Engineer: The target is ribonuclease H: MKLILHTDGAARGNPGPAGIGIVIQDEAGTTLAELGEYIGETTNNVAEYRALLRALQEARRLGADSVGIRADSELLVRQVNGQYRVRHPNLVPLHAAVMAELKDFTSFSIAHVPRKENARADALANWALDQTKLAPGKLS

The starting nanobody, numbered sequentially, is: QVQLQESGGGLVQAGGSLRLSCAASGSISRISARTWYRQAPGKQREWVATMYGNGEKEYASSVEGRFTLSRDNAKNTVYLQMNSLKPEDTAVYYCNLEDPLGDYWGQGTQVTVSS

Co-folded model of the target and the binder:
């Protein structure tokens, strides 16, 4: 089974409060999972990688043997495709974890998409961030 | 083929500033990355900062807040503005350009920061 993964990481500040958004669909466009999650304080690029890593783990839980990845982070896409070297120490272990997860799939593809074509994942990431601001003094 | 020319190195007192230039000639992909590395004698080469084709920038923690990348697309040149220089910034600074066609290096420019 092939699943399509839409991922987004968002930070408010760089570093700042960060969230991830994930949408998983089958090839017919049926949504199988949606997730928005606050991930603590980090950078935009770390959040993008954490979103992808979380989405790959969920795709495996759903029984995918192949994945098509859609992300609006050009840096992440090019680093996963081997077009850009991974240099930042905070990204090196995350890139390695993503590559390790990808080895367990029969096949994968990854493509950059415009933000408007990734709107649901973006909304989930921002929704997760908005939940932390709505409860002053109780944020985790 | 792409050729890189670094310039702007020199001797400066601690707390001073220098601006390094990395000028590129030849055909350059719009998805290329321009990176500064540095190497002090007897040490491993250290990543300093990267400018990506879309203008995104990354810095090593040892230089963040003191060093700033900028570029002039008309001249195919990336700059590294180095402020608040410290003796530990002393090194040969190398420019690297990485694109789909190849991995290109300049010859290096010496930066020496005296106490």

Where do they meet?

Analyst: Around the target's helical Leu75 and Arg78 and its loop residues Gln83 to Pro89. All structures and binding effects here are computed, not measured. Each mutation is made on the binder's best version so far, the template.

Engineer: Binder Gly53 in CDR2 grazes target Tyr84. Does Gly53 to Glu leave predicted binding better or worse?

Analyst: Worse. The mutant has no reliable placement to explain why, so the template stays.

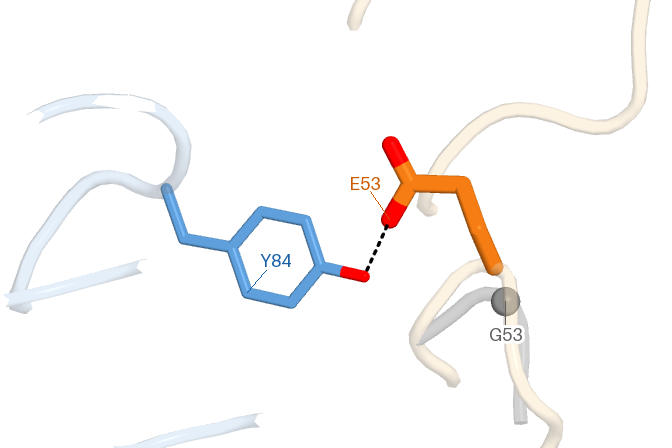
Gly53 to Glu near target Tyr84, with old side chains gray, new ones orange and target residues blue. Dashes in these pictures mark polar contacts in a single prediction; the description keeps to bonds found in a majority of the models.

Engineer: Binder Ser32 in CDR1 brushes target Tyr84, Asn54 brushes Glu74, and Glu98 in CDR3 forms salt bridges with Arg85 and Arg87. After Ser32 to Arg, Asn54 to Met and Glu98 to Gln, is modelled binding more or less avid?

Analyst: Much less, and the pose is uncertain. Losing the salt bridges may matter, but the mutations can't be separated.

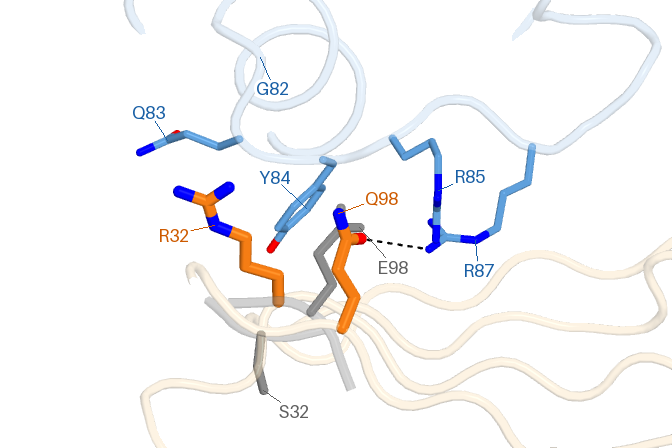
Glu98 to Gln and Ser32 to Arg near target Gln83, Tyr84, Arg85 and Arg87.

Engineer: True or false: Glu98 to Val alone, between those arginines, boosts predicted affinity.

Analyst: False; it falls sharply, with no dependable pose. Valine presumably leaves both positive charges without their partner.

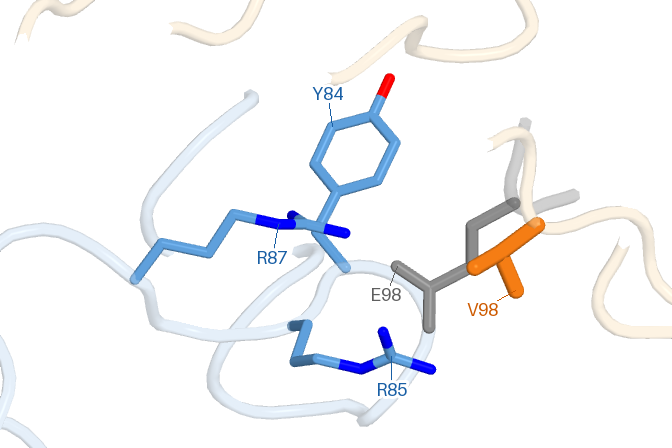
Glu98 to Val, overlaid on the template's pose, near target Arg85 and Arg87.

Engineer: Glu98 also rests against target Arg85. True or false: with Glu98 to Leu, predicted binding falls below the template's.

Analyst: True, far below, again without a clear pose. A larger hydrocarbon apparently cannot replace the charge either.

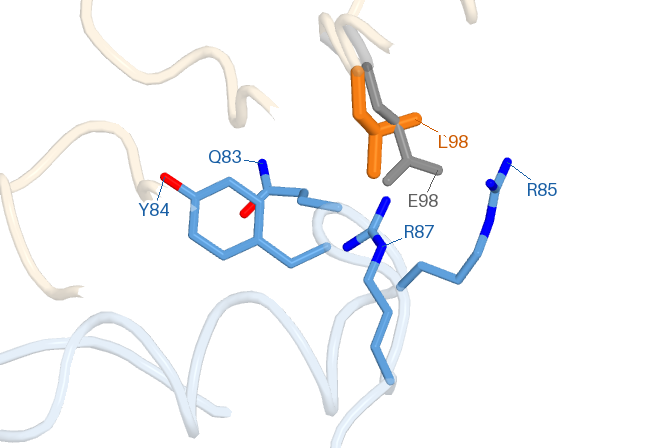
Glu98 to Leu, overlaid on the template's pose, near target Arg85 and Arg87.

Engineer: Binder Ile31 in CDR1 leans on target Arg78 and Gln83. Does Ile31 to Val make modelled binding better or worse?

Analyst: Worse. The placement is doubtful, but valine, one carbon shorter, may fit less snugly.

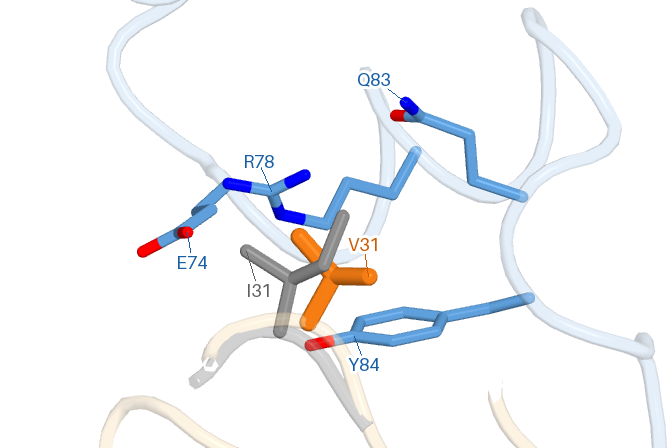
Ile31 to Val near target Arg78 and Gln83.

Engineer: Binder Ser32 skims target Tyr84, Thr35 hydrogen-bonds to Arg87, and Tyr52 lies against Leu75 and Tyr84. After Ser32 to Ala, Thr35 to Met and Tyr52 to Leu, is predicted binding more or less avid?

Analyst: Much less, with no trustworthy pose. A hydrogen bond and an aromatic ring go together, and either could matter.

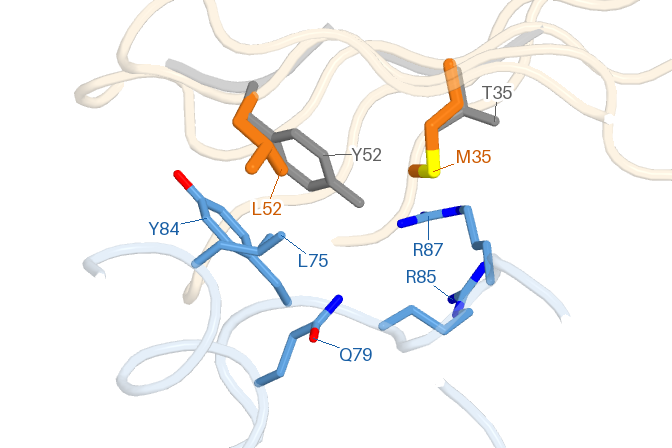
Tyr52 to Leu and Thr35 to Met, overlaid on the template's pose, near target Leu75, Tyr84 and Arg87.

Engineer: Binder Ile31 still meets target Arg78 and Gln83, and Ser32 skims Tyr84. True or false: Ile31 to Leu with Ser32 to Thr raises predicted affinity.

Analyst: False; it drops steeply. The pose is unresolved, and this pair alone can't show which mutation is responsible.

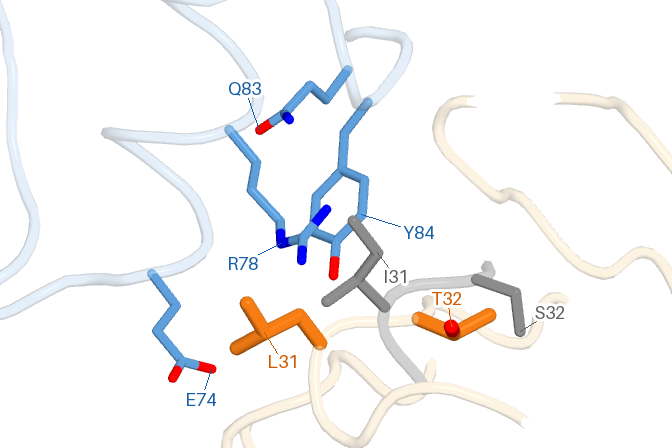
Ile31 to Leu and Ser32 to Thr near target Arg78, Gln83 and Tyr84.

Engineer: True or false: with only Ser32 to Thr, beside target Tyr84, modelled binding falls below the template's.

Analyst: False; it improves, and this becomes the template. Thr32 only grazes target Gln83 and Tyr84, but binder Tyr52 gains a hydrogen bond to Gln79, and Asn54 settles against Tyr84 with a backbone hydrogen bond. Ile31 leaves target Arg78, and Glu58 leaves His88. The benefit seems indirect. It also implicates Leu31 in the previous loss, suggesting that isoleucine's shape matters.

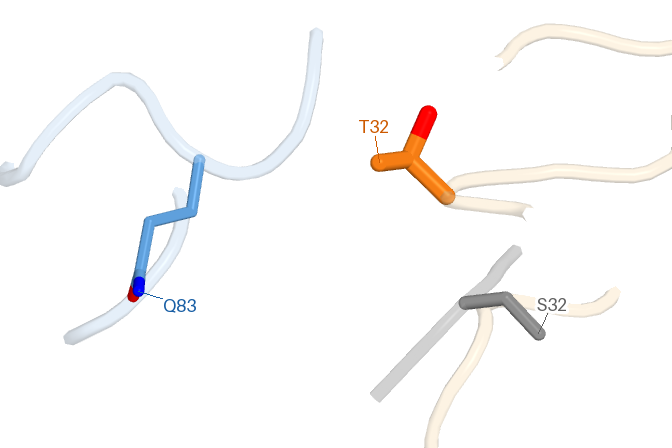
Ser32 to Thr near target Gln83.

Engineer: Binder Tyr52 now touches target Leu75, Gln79 and Tyr84. Glu98 pairs with both loop arginines, and Asp103 with Arg85. Do Tyr52 to Phe, Glu98 to Asp and Asp103 to Arg leave predicted binding better or worse?

Analyst: Far worse, with no settled pose. Arg103 might repel target Arg85, though the shorter acid and missing hydroxyl are also suspects.

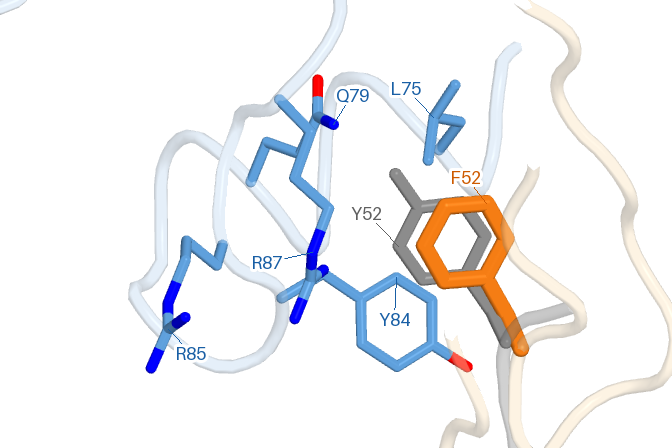
Tyr52 to Phe, overlaid on the template's pose, near target Leu75, Gln79 and Tyr84.

Engineer: Binder Glu58 rests on target Leu75, and Asp103 pairs with Arg85. After Glu58 to Ile and Asp103 to Ala, is modelled binding more or less avid?

Analyst: Much less, and the placement is unclear. The forfeited salt bridge is plausibly involved, but Ile58 could contribute.

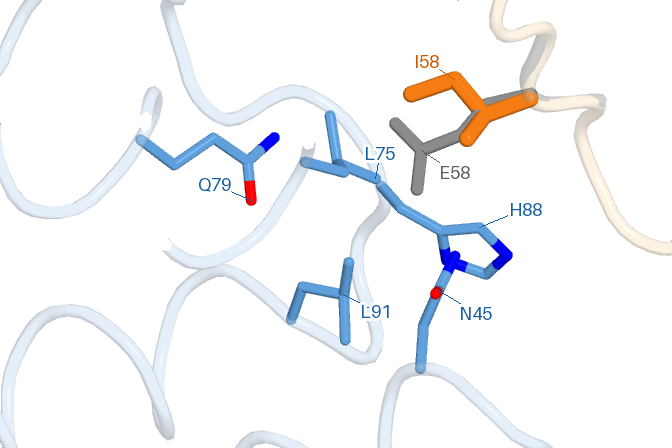
Glu58 to Ile, overlaid on the template's pose, near target Leu75 and His88.

Engineer: Binder Tyr52 and Glu58 both contact target Leu75, while Tyr59 brushes His88. True or false: Tyr52 to Gln, Glu58 to Ala and Tyr59 to Val boost predicted affinity.

Analyst: False; it plunges, with no credible pose. Smaller side chains may leave Leu75 and Tyr84 poorly covered.

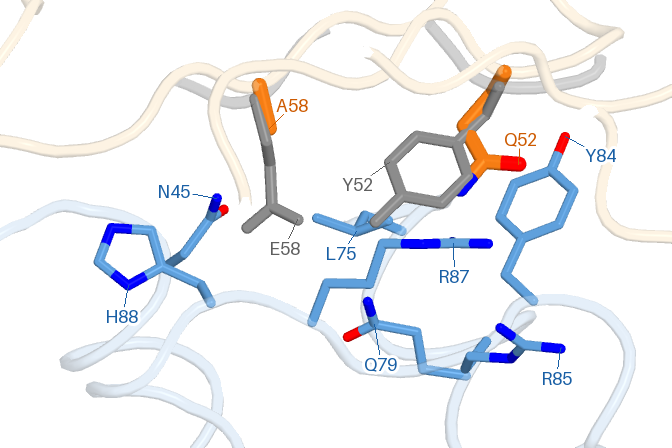
Tyr52 to Gln and Glu58 to Ala, overlaid on the template's pose, near target Leu75 and Tyr84.

Engineer: Binder Ala33 grazes target Arg87, and Asp103 pairs with Arg85. Glu56 touches Leu75 and hydrogen-bonds to its backbone, close to the like-charged Glu74. True or false: Ala33 to Trp, Glu56 to Tyr and Asp103 to Gln weaken predicted binding.

Analyst: True, greatly, and the pose is uncertain. Crowding by tryptophan or the loss of Asp103's charge could be responsible; nothing is isolated.

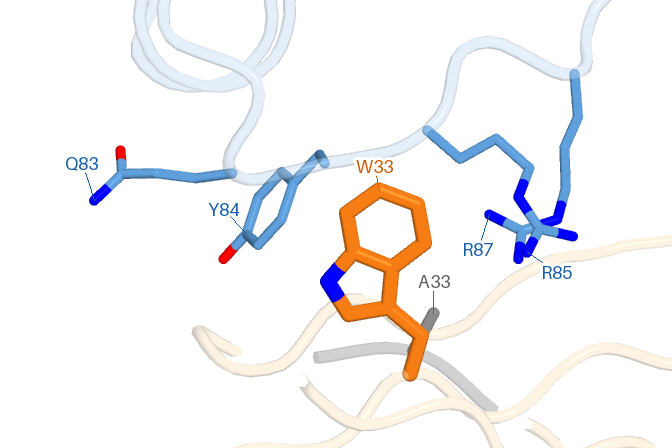
Ala33 to Trp, overlaid on the template's pose, near target Arg85 and Arg87.

Engineer: Binder Gly53 skims target Tyr84, and Glu56 remains beside Glu74 and Leu75. Do Gly53 to Glu and Glu56 to Leu leave modelled binding better or worse?

Analyst: Far better, and both enter the template. Glu53 forms a salt bridge with target Arg78 and lies against Tyr84, hydrogen-bonding to it. Leu56 nestles against Glu74 and Leu75. Binder Tyr52 loses its bond to Gln79, and Asn54 its backbone bond and packing with Tyr84. Removing repulsion while adding attraction probably helps. Glu53 alone scored against the starting design as a loss, so its value may depend on Leu56, Thr32 or both.

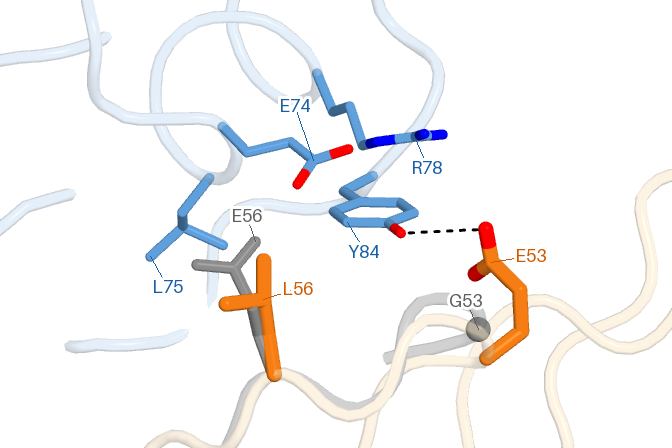
Glu56 to Leu and Gly53 to Glu near target Glu74, Leu75, Arg78 and Tyr84.

Engineer: Binder Glu98 still bridges target Arg85 and Arg87. After Glu98 to Gln, is predicted binding more or less avid?

Analyst: Less. Gln98 stays against Arg85 and hydrogen-bonds to Arg87, but the salt bridges vanish. With shape nearly preserved, charge is the likely difference.

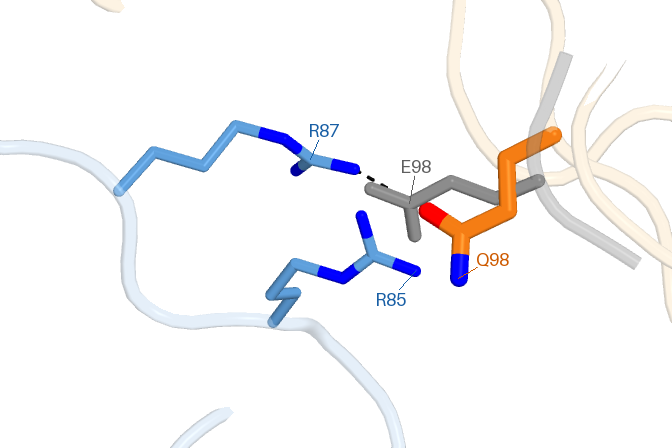
Glu98 to Gln near target Arg85 and Arg87.

Engineer: Binder Thr32 grazes target Gln83 and Tyr84, Tyr52 covers Leu75 and Tyr84, and Tyr59's backbone hydrogen-bonds to His88. True or false: Thr32 to Arg, Tyr52 to Trp and Tyr59 to Leu boost predicted affinity.

Analyst: True; it rises, and all three carry forward. Arg32 hydrogen-bonds to target Gln83's backbone and lies along Tyr84. Trp52 keeps tyrosine's contacts and reaches Arg85. Leu59 retains the backbone bond, and Asn54 regains its packing with Tyr84. Fuller coverage of the target loop may explain it, but the credit is shared.

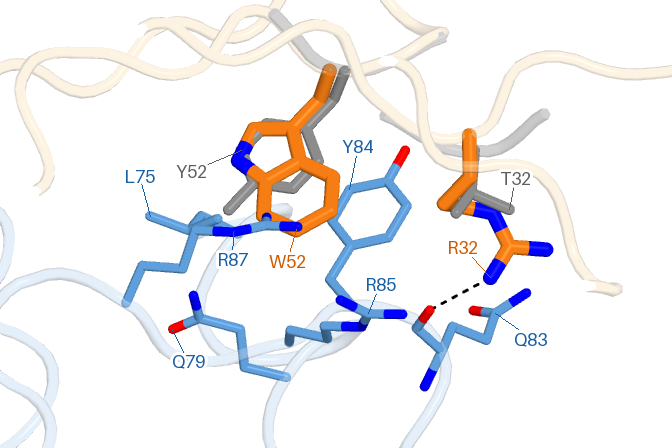
Tyr52 to Trp and Thr32 to Arg near target Leu75, Gln83, Tyr84 and Arg85.

Engineer: Binder Asn54 now touches and hydrogen-bonds to target Tyr84, while Glu98 holds the loop arginines. True or false: Asn54 to Met with Glu98 to Gln weakens modelled binding.

Analyst: True, markedly, with no dependable pose. Removing polar anchors at separate spots may compound the cost.

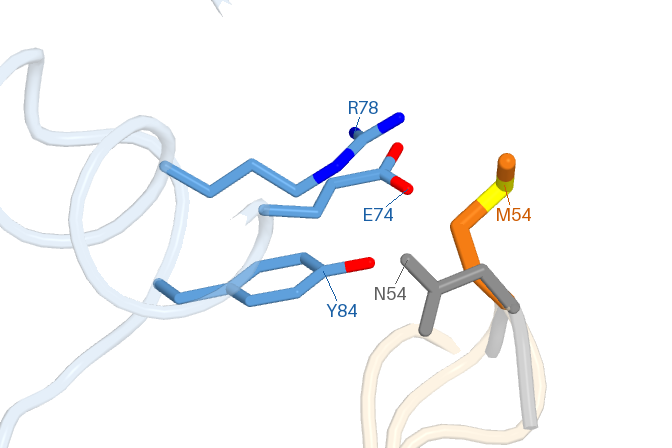
Asn54 to Met, overlaid on the template's pose, near target Glu74, Arg78 and Tyr84.

Engineer: Does Glu98 to Gln alone, at those same arginines, leave predicted binding better or worse than this template's?

Analyst: Worse. Gln98 keeps only a hydrogen bond to target Arg87, again pointing to charge. The milder loss suggests that Met54 added to the previous one.

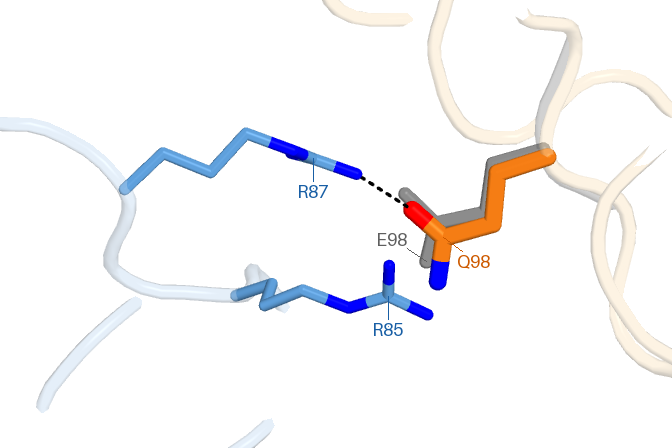
Glu98 to Gln near target Arg85 and Arg87.

Engineer: Binder Trp52 spans target Leu75, Tyr84 and Arg85, and Asn54 bonds to Tyr84. After Trp52 to Tyr and Asn54 to Met, is modelled binding more or less avid?

Analyst: Less. Tyr52 no longer reaches Arg85, and Met54 merely brushes Arg78 and Tyr84. Binder Glu53 loses Tyr84 and Leu56 loses Glu74, although Thr50 gains contact with Arg87. CDR2 seems to fit more loosely, through either mutation or both.

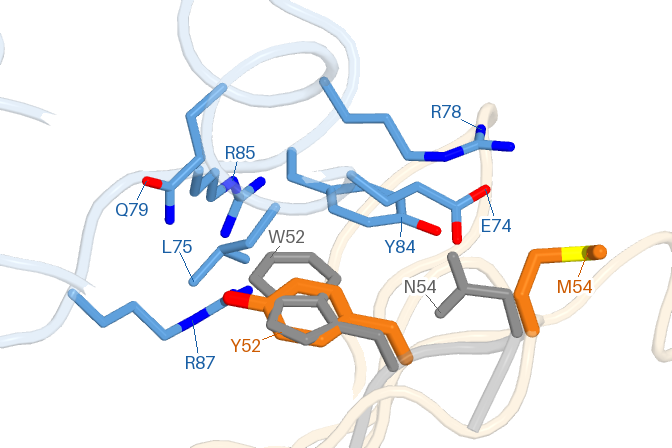
Trp52 to Tyr and Asn54 to Met near target Leu75, Arg78, Tyr84 and Arg85.

Engineer: Which design comes out best?

Analyst: The template carrying Arg32, Trp52, Glu53, Leu56 and Leu59, predicted to bind far better than the start, with a confident interface: QVQLQESGGGLVQAGGSLRLSCAASGSISRIRARTWYRQAPGKQREWVATMWENGLKELASSVEGRFTLSRDNAKNTVYLQMNSLKPEDTAVYYCNLEDPLGDYWGQGTQVTVSS

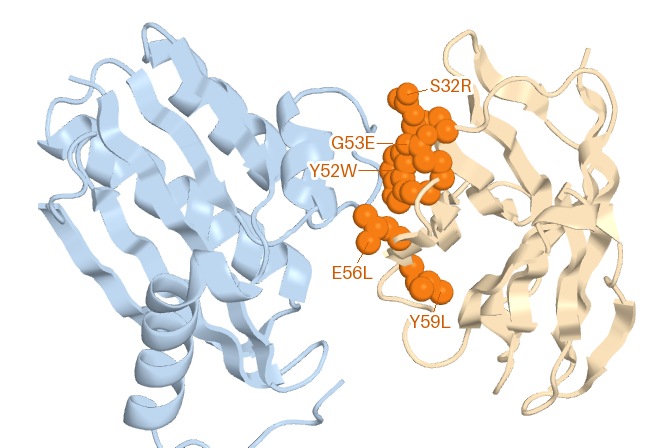
The final complex, target pale blue and binder pale orange, with side chains that differ from the start as orange spheres.

Engineer: What does this target want from a binder?

Analyst: The predictions favor acids facing its arginines: most clearly Glu98 against Arg85 and Arg87, with Asp103 at Arg85 and Glu53 at Arg78. They favor a large aromatic at binder position 52 across target Leu75 and Tyr84, with Arg32 and hydrogen-bonding Asn54 also against Tyr84. Near target Glu74, they prefer hydrophobic Leu56 to an acid. Several of these preferences rest on combined mutations. Binder framework residues complete the interface: Tyr37 bonds to target Arg87, Trp47 covers Arg87 to Pro89, and Ser61 bonds to Asn90. The predictions disfavor neutral side chains at binder position 98, valine or leucine at 31, and probably methionine at 54.